# Nanobody variants against a HicA family toxin

Target, a bacterial HicA family toxin of a type II toxin-antitoxin system: MTRLAGISGRKAVRAFERAGFVASKPEGSHVTLKKPGFPMLVIPLHREVSPFLLRSQIRRAGLSEEEFLRWL

Starting nanobody (VHH): QVQLVESGGGMVQPGGSLRLSCAASGFTLSSYDMSWVRRAPGKGPEWVSYIFSGYGITIYADSVKGRFTISRDNAKNTLYLQMNSLKPEDTALYYCARHGGKEDDPAVYWGQGTQVTVSS

The two are predicted to dock like this:
């Protein structure tokens, strides 16, 4: 169910920043985010990011989908 | 003009292998995030694999992890999906997709798909 549809890369980056990740400068059309103890995240700055990719990155961030959505 | 043409589908027995190809024209494939998506009969689309532009970070659905490999050949401007240990539930129409793009482009471009049928 996907309340992950329609989310832009910039909104996703902001949500991960609120979860404690630190974003790099964009490299081309992607941003990397880091937090000690967690794998690096990679978020494309597309107008709409694939829910499949977001779910993968949310899992890598140690978040539930509900926790992620609260920080949008 | 952006085109994506999938090929390499066919009938195969369970446990078999296929390699799907997606020939891209009108753009440089390595500059865009790309994915494979499949539609099984009577089901909605299911994302299978995603490869980021640039140096090759890849993501797989849990259902295919360890069996399928996404890759690309920049010299041929072609994306691949190597499918091993195929199961009947892998039967689907497989599409490649280009993500992102310039502001006048669709958010995702799709090919017409190539059919994979796994049956005993």

The site spans a target strand surface (His30, Val42), a loop (His46) and a helix (Phe52, Leu53, Ser56, Arg59). Binder Asp33 meets both histidines, while binder Trp47, Tyr50, Phe52 and Ile59 cover the hydrophobic patch of target Val42, Phe52 and Leu53. Target Arg59 forms a salt bridge with framework Asp62 and lies near the like-charged framework Lys65.

All structures and binding outcomes here come from computation, not experiment. Numbering is sequential along each chain rather than by an antibody scheme. Mutations are in the binder, and each variant is compared with its parent, the best design so far.

## 1. p.Gly100Pro

This CDR3 mutation is predicted to impair binding severely. Gly100 only grazes target His46, and with proline the binder cannot be placed reliably. Proline may restrict the backbone in a way this loop cannot accommodate, and the parent is kept.

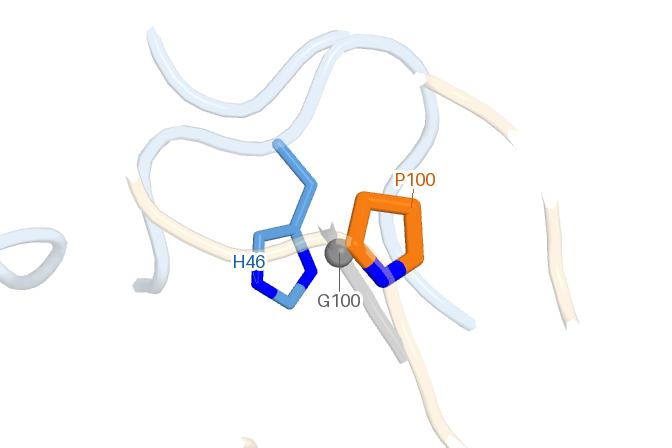
p.Gly100Pro overlaid on the parent's pose near target His46, with the old side chain gray, the new one orange and target residues blue. In every panel, a dashed line is a polar contact in that particular model; a bond that most other predictions lack is treated as absent in the text.

## 2. p.His99Gln

Predicted binding is greatly reduced by p.His99Gln. In CDR3, His99 lightly touches target His46 and Ser50, whereas the glutamine variant has no dependable pose. Such faint contacts do not explain the loss, although the ring might help shape the loop. His99 stays.

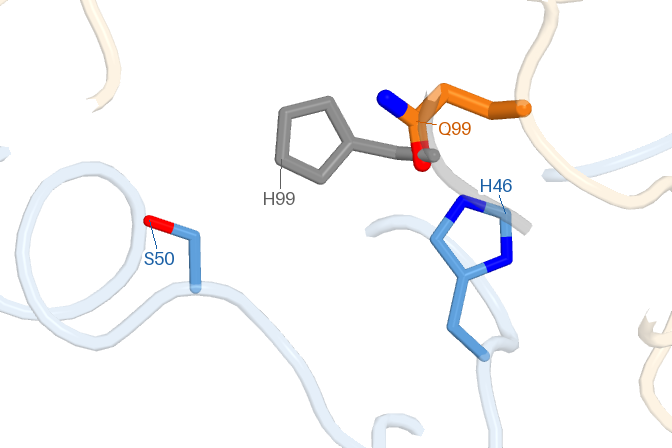
p.His99Gln beside target His46 and Ser50.

## 3. p.Glu103Gly

Removing this CDR3 side chain is computed to be strongly unfavorable. Glu103 sits just within reach of target Arg47, and the glycine variant's placement is uncertain. Added backbone freedom or lost side-chain bulk could be responsible. Glutamate is retained.

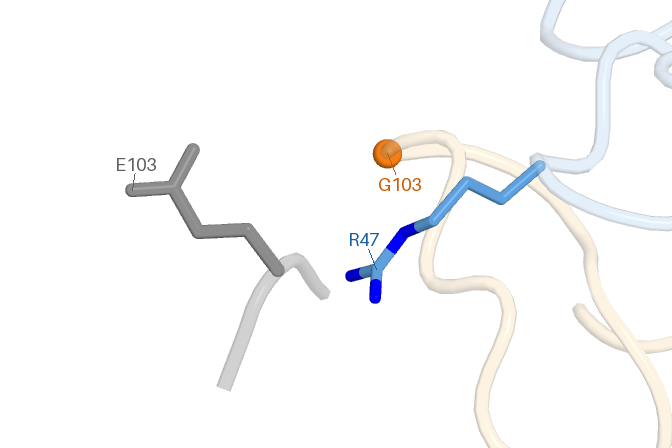
p.Glu103Gly on the parent's pose, with target Arg47.

## 4. p.Tyr50Lys

The modelled interface deteriorates sharply with p.Tyr50Lys. This CDR2 tyrosine rests against Phe52 and Leu53 of the target helix, and lysine yields no convincing complex. A flexible, charged side chain is probably a poor substitute for an aromatic ring on this hydrophobic surface, so the parent stands.

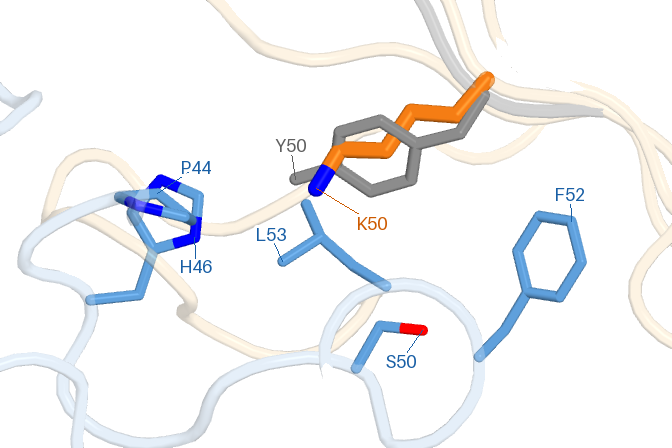
p.Tyr50Lys superposed on the parent's pose among target Pro44, His46, Ser50, Phe52 and Leu53.

## 5. p.Ile57Ser

Serine at this CDR2 position is predicted to be very harmful. Ile57 makes only marginal contact with target Val42, yet the variant lacks a well-defined binding mode. A small polar residue may leave the edge of the hydrophobic patch uncovered. The mutation is dropped.

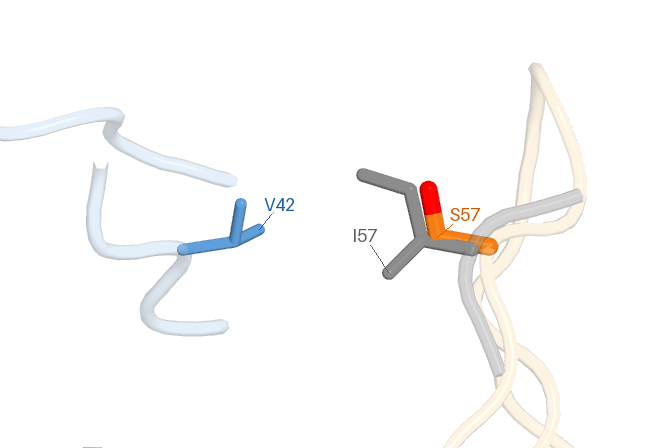
p.Ile57Ser laid onto the parent's pose next to target Val42.

## 6. p.Asp33Gln

In CDR1, p.Asp33Gln is predicted to impair binding greatly. Asp33 hydrogen-bonds to target His30 and lies against His46, while glutamine leaves the complex unresolved. The short carboxylate plausibly fits between these histidines better than a longer, neutral amide, and it is kept.

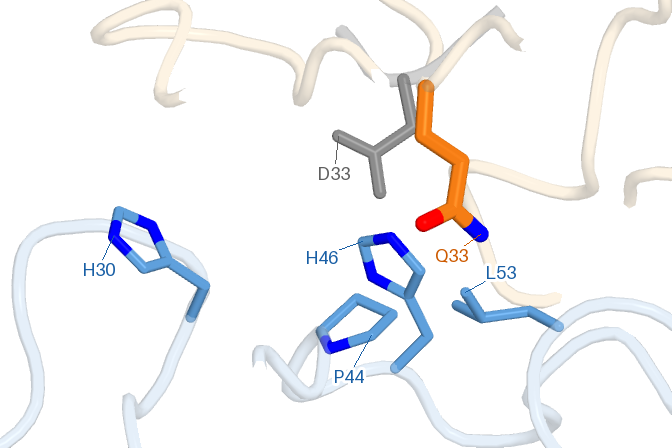
p.Asp33Gln with target His30, Pro44, His46 and Leu53.

## 7. p.Ser53Phe

Predicted binding is reduced with p.Ser53Phe. Ser53 of CDR2 brushes target His30, and no trustworthy pose emerges for the variant. There may be too little room for a larger residue. The starting design remains the parent.

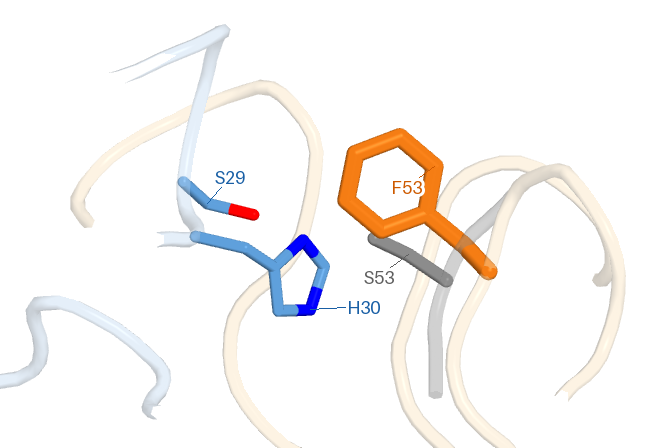
p.Ser53Phe near target Ser29 and His30.

## 8. p.Lys102Gly

The modelled interface improves greatly with p.Lys102Gly. Lys102 in CDR3 has no persistent target contact, whereas glycine lightly touches target Ser29, Leu45 and His46. Elsewhere, binder Tyr55 gains a hydrogen bond to target Glu27 and packing against His30 and Thr32, although binder Asp33 loses its packing against target His46.

Because glycine itself touches so little, the benefit is probably indirect. It may allow a better loop conformation, or remove a positive charge poorly suited to an arginine-bearing surface. This variant becomes the parent.

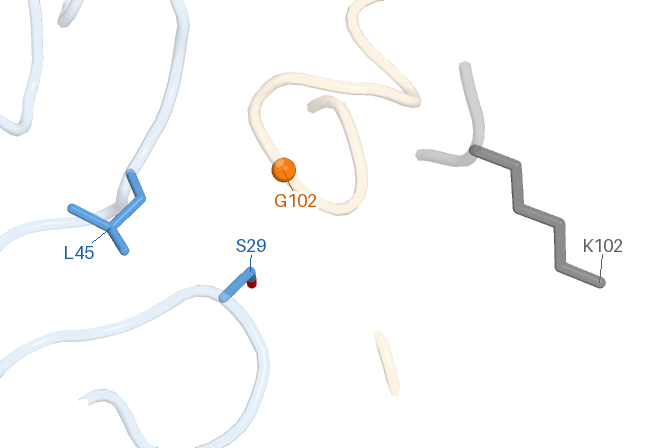
p.Lys102Gly with target Ser29 and Leu45, the previous binder overlaid on the new pose.

## 9. p.Glu103Asp

Shortening this acidic side chain is computed to be highly unfavorable. In the new parent, Glu103 packs against target Arg10, forms a salt bridge with it and shares a backbone-to-backbone hydrogen bond with target Leu45. Aspartate keeps only the salt bridge. Charge alone thus seems insufficient, perhaps because reaching the arginine with a shorter side chain pulls the backbone out of position. Glu103 stays.

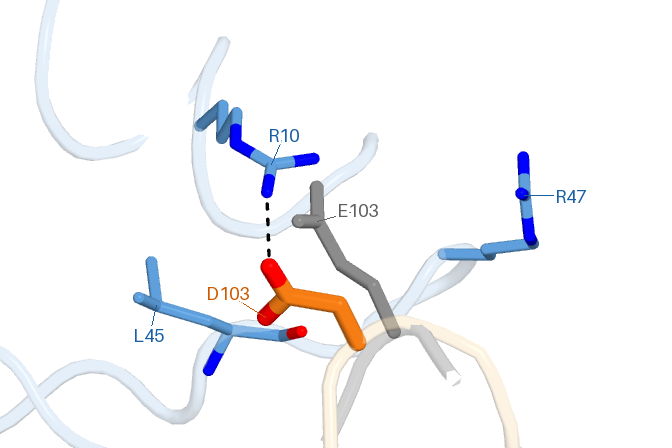
p.Glu103Asp alongside target Arg10, Leu45 and Arg47.

## 10. p.Pro106Tyr

This CDR3 mutation is predicted to be severely harmful. Pro106 has a glancing contact with target Arg47, and the tyrosine variant cannot be positioned with confidence. Proline's rigidity may support the loop, or tyrosine may be too bulky. The parent is retained.

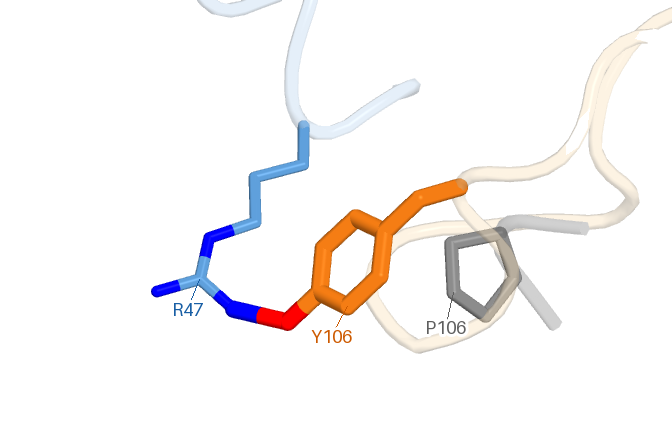
p.Pro106Tyr beside target Arg47.

## 11. p.Ser53Thr

With p.Ser53Thr, predicted binding is sharply reduced. Serine still only skims target His30, and threonine gives no reliable complex. Together with the phenylalanine variant, this suggests a position that tolerates little added bulk, though the contacts do not establish why. Ser53 is kept.

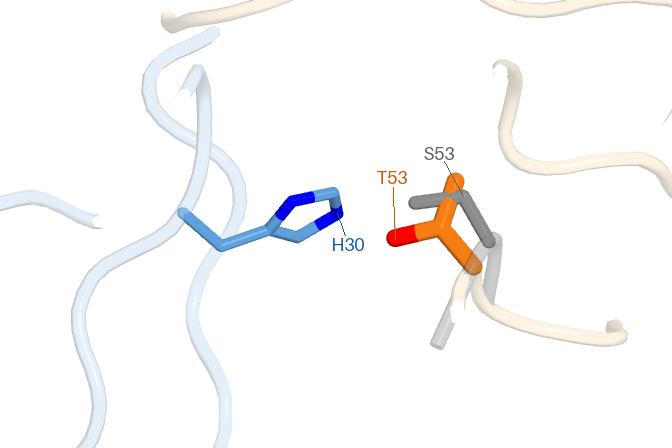
p.Ser53Thr placed on the parent's pose near target His30.

## 12. p.Ile57Val

Trimming Ile57 to valine is predicted to impair binding strongly. Isoleucine makes light contact with target Met40, Val42 and Arg60, while the variant's pose is indeterminate. Valine is also hydrophobic and branched, so isoleucine's extra reach may matter, but these contacts hardly account for so large an effect. The mutation is not carried forward.

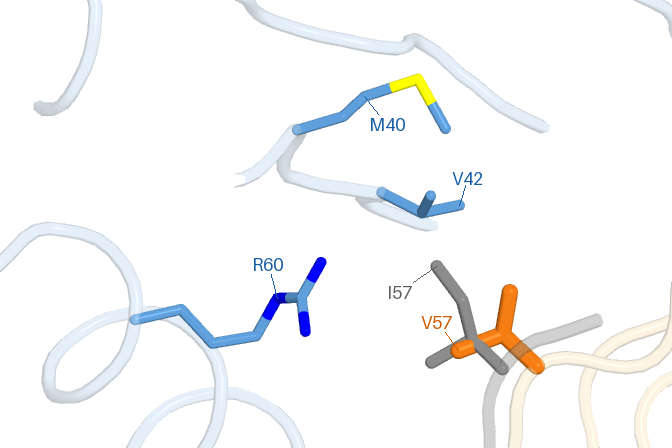
p.Ile57Val on the parent's pose, with target Met40, Val42 and Arg60.

## 13. p.Ala107Gly

Predicted binding is essentially unchanged by p.Ala107Gly. Neither residue at this CDR3 position engages the target consistently, which fits a methyl group contributing little. The parent keeps Ala107.

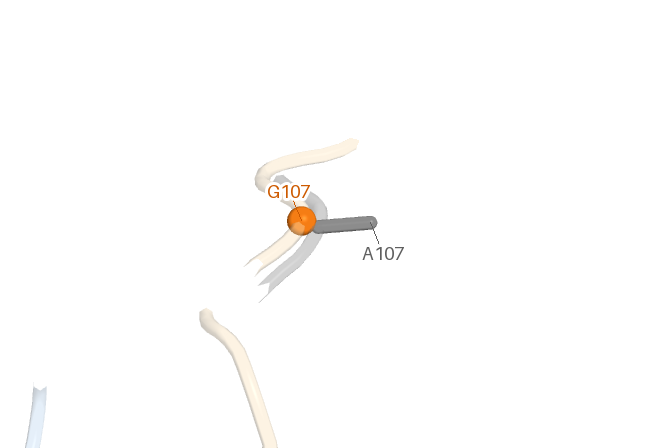
p.Ala107Gly, with no target residue close enough to draw.

## 14. p.Gly100Pro

On the current parent, p.Gly100Pro is computed to be favorable. Gly100 now makes a backbone hydrogen bond to target His46, and proline preserves it while adding packing against that histidine. Binder Tyr55 loses its packing against target Met40.

The same mutation is predicted to be very harmful in variant 1, and the two backgrounds differ only at position 102. Gly102 probably permits a loop conformation that proline can fit and stiffen. The parent now carries p.Gly100Pro/p.Lys102Gly.

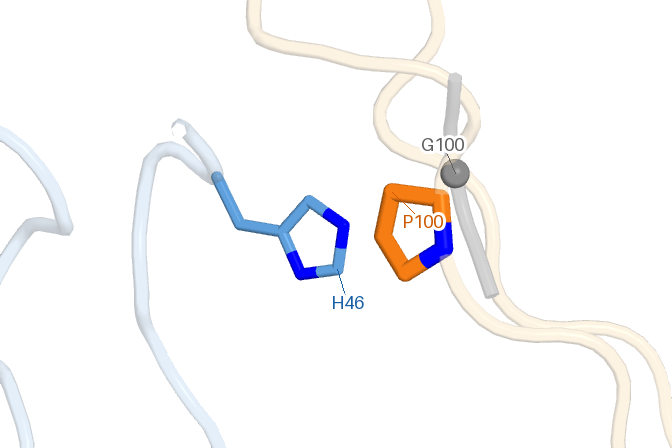
p.Gly100Pro next to target His46.

## 15. p.Phe52Val

This CDR2 mutation is predicted to improve binding. Binder Phe52 presses against target His30, Val42 and Leu53, all of which valine only just reaches. In exchange, binder Tyr50 gains packing against target Ser50, and binder Ile57 against target Val42. The smaller hydrophobic residue may let its neighbors settle closer, outweighing its own lost contact. The mutation joins the parent.

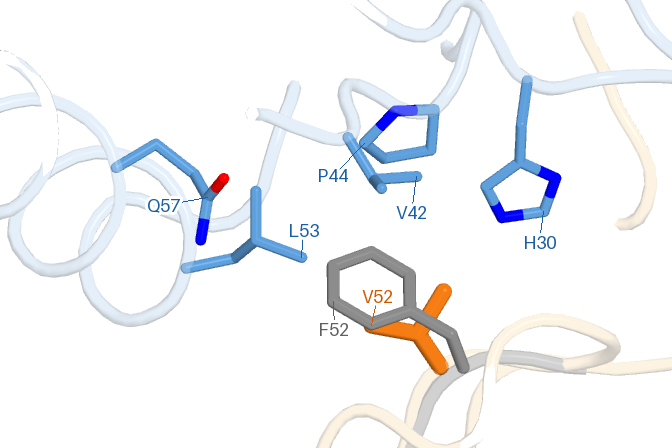
p.Phe52Val among target His30, Val42, Pro44, Leu53 and Gln57.

## 16. p.Glu103Tyr

The modelled interface deteriorates greatly with p.Glu103Tyr. Glu103 lies against target Arg10 and Arg47, with a salt bridge to the former and backbone hydrogen bonds to Leu45 and Arg47. Tyrosine retains only the Arg47 contacts, and binder Gly101 loses its backbone hydrogen bond to target Ser29. The ring appears to dislodge this stretch of CDR3, and the parent stands.

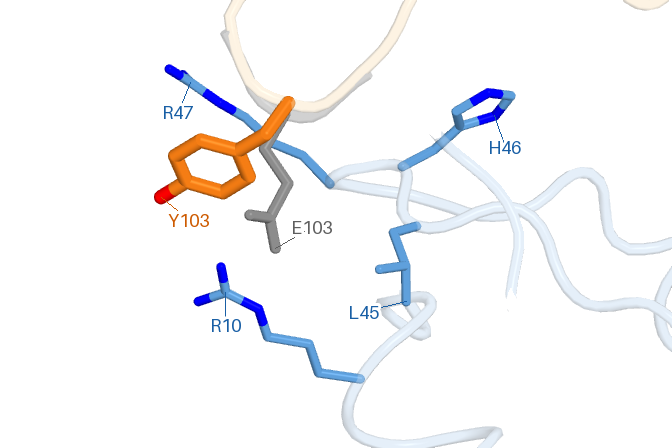
p.Glu103Tyr with target Arg10, Leu45, His46 and Arg47.

## 17. p.Glu103Trp

Tryptophan here is predicted to be harmless, with about the same computed binding as the parent. It gives up glutamate's salt bridge to target Arg10 but keeps the backbone hydrogen bonds to Leu45 and Arg47, and packs against target Ser8, Arg10, His46 and Arg47. Binder Asp104 also gains a salt bridge to target Arg47.

Unlike aspartate and tyrosine, tryptophan preserves both the Leu45 bond and the Arg10 packing, suggesting that these matter more than charge at position 103. With no clear gain, Glu103 is retained.

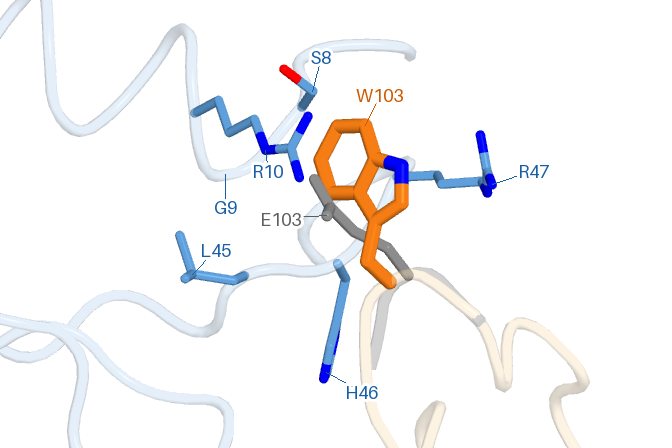
p.Glu103Trp amid target Ser8, Gly9, Arg10, Leu45, His46 and Arg47.

## Final design and target preferences

The best design overall is variant 15, p.Phe52Val/p.Gly100Pro/p.Lys102Gly. Its interface is modelled with confidence, and predicted binding is greatly improved over the start.

Final sequence: QVQLVESGGGMVQPGGSLRLSCAASGFTLSSYDMSWVRRAPGKGPEWVSYIVSGYGITIYADSVKGRFTISRDNAKNTLYLQMNSLKPEDTALYYCARHPGGEDDPAVYWGQGTQVTVSS

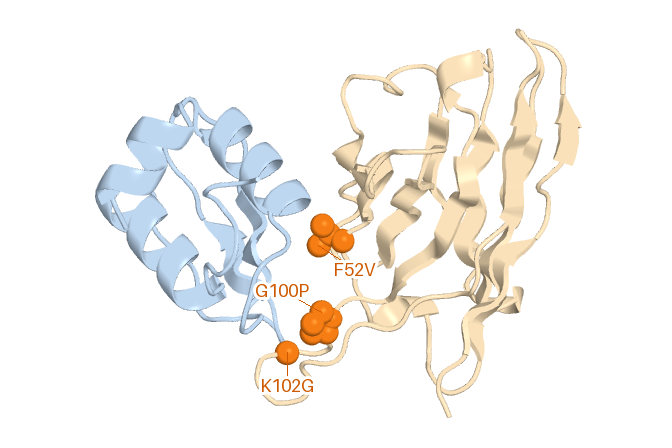
The whole final complex, with the target pale blue, the binder pale orange and the side chains that differ from the start as orange spheres.

The predictions favor hydrophobic cover for the target's helix and strands. Binder Trp47, Tyr50, Ile59 and Ala61 gather around target Phe52, while binder Tyr55 and Ile57 meet target Val42. Within this group they favor tyrosine at 50, the full length of isoleucine at 57 and compact valine over phenylalanine at binder position 52. Near target His30, they favor a short acid at 33 and a small serine at 53. Framework Asp62 pairs with target Arg59, though no variant tests it.

Along the target's loops, the predictions favor a CDR3 whose backbone can hydrogen-bond to target Ser29, Leu45, His46 and Arg47. That means glycine at 102, proline at 100 only alongside that glycine, and His99 and Pro106 left in place. Position 103 is best served by glutamate or tryptophan, which pack against target Arg10 while holding the Leu45 backbone bond.

The predictions disfavor lysine at 50 or 102, glutamine at 33, added bulk at 53, shorter residues at 57, and glycine, aspartate or tyrosine at 103. Even conservative mutations at lightly contacting positions can carry a large predicted cost against this target.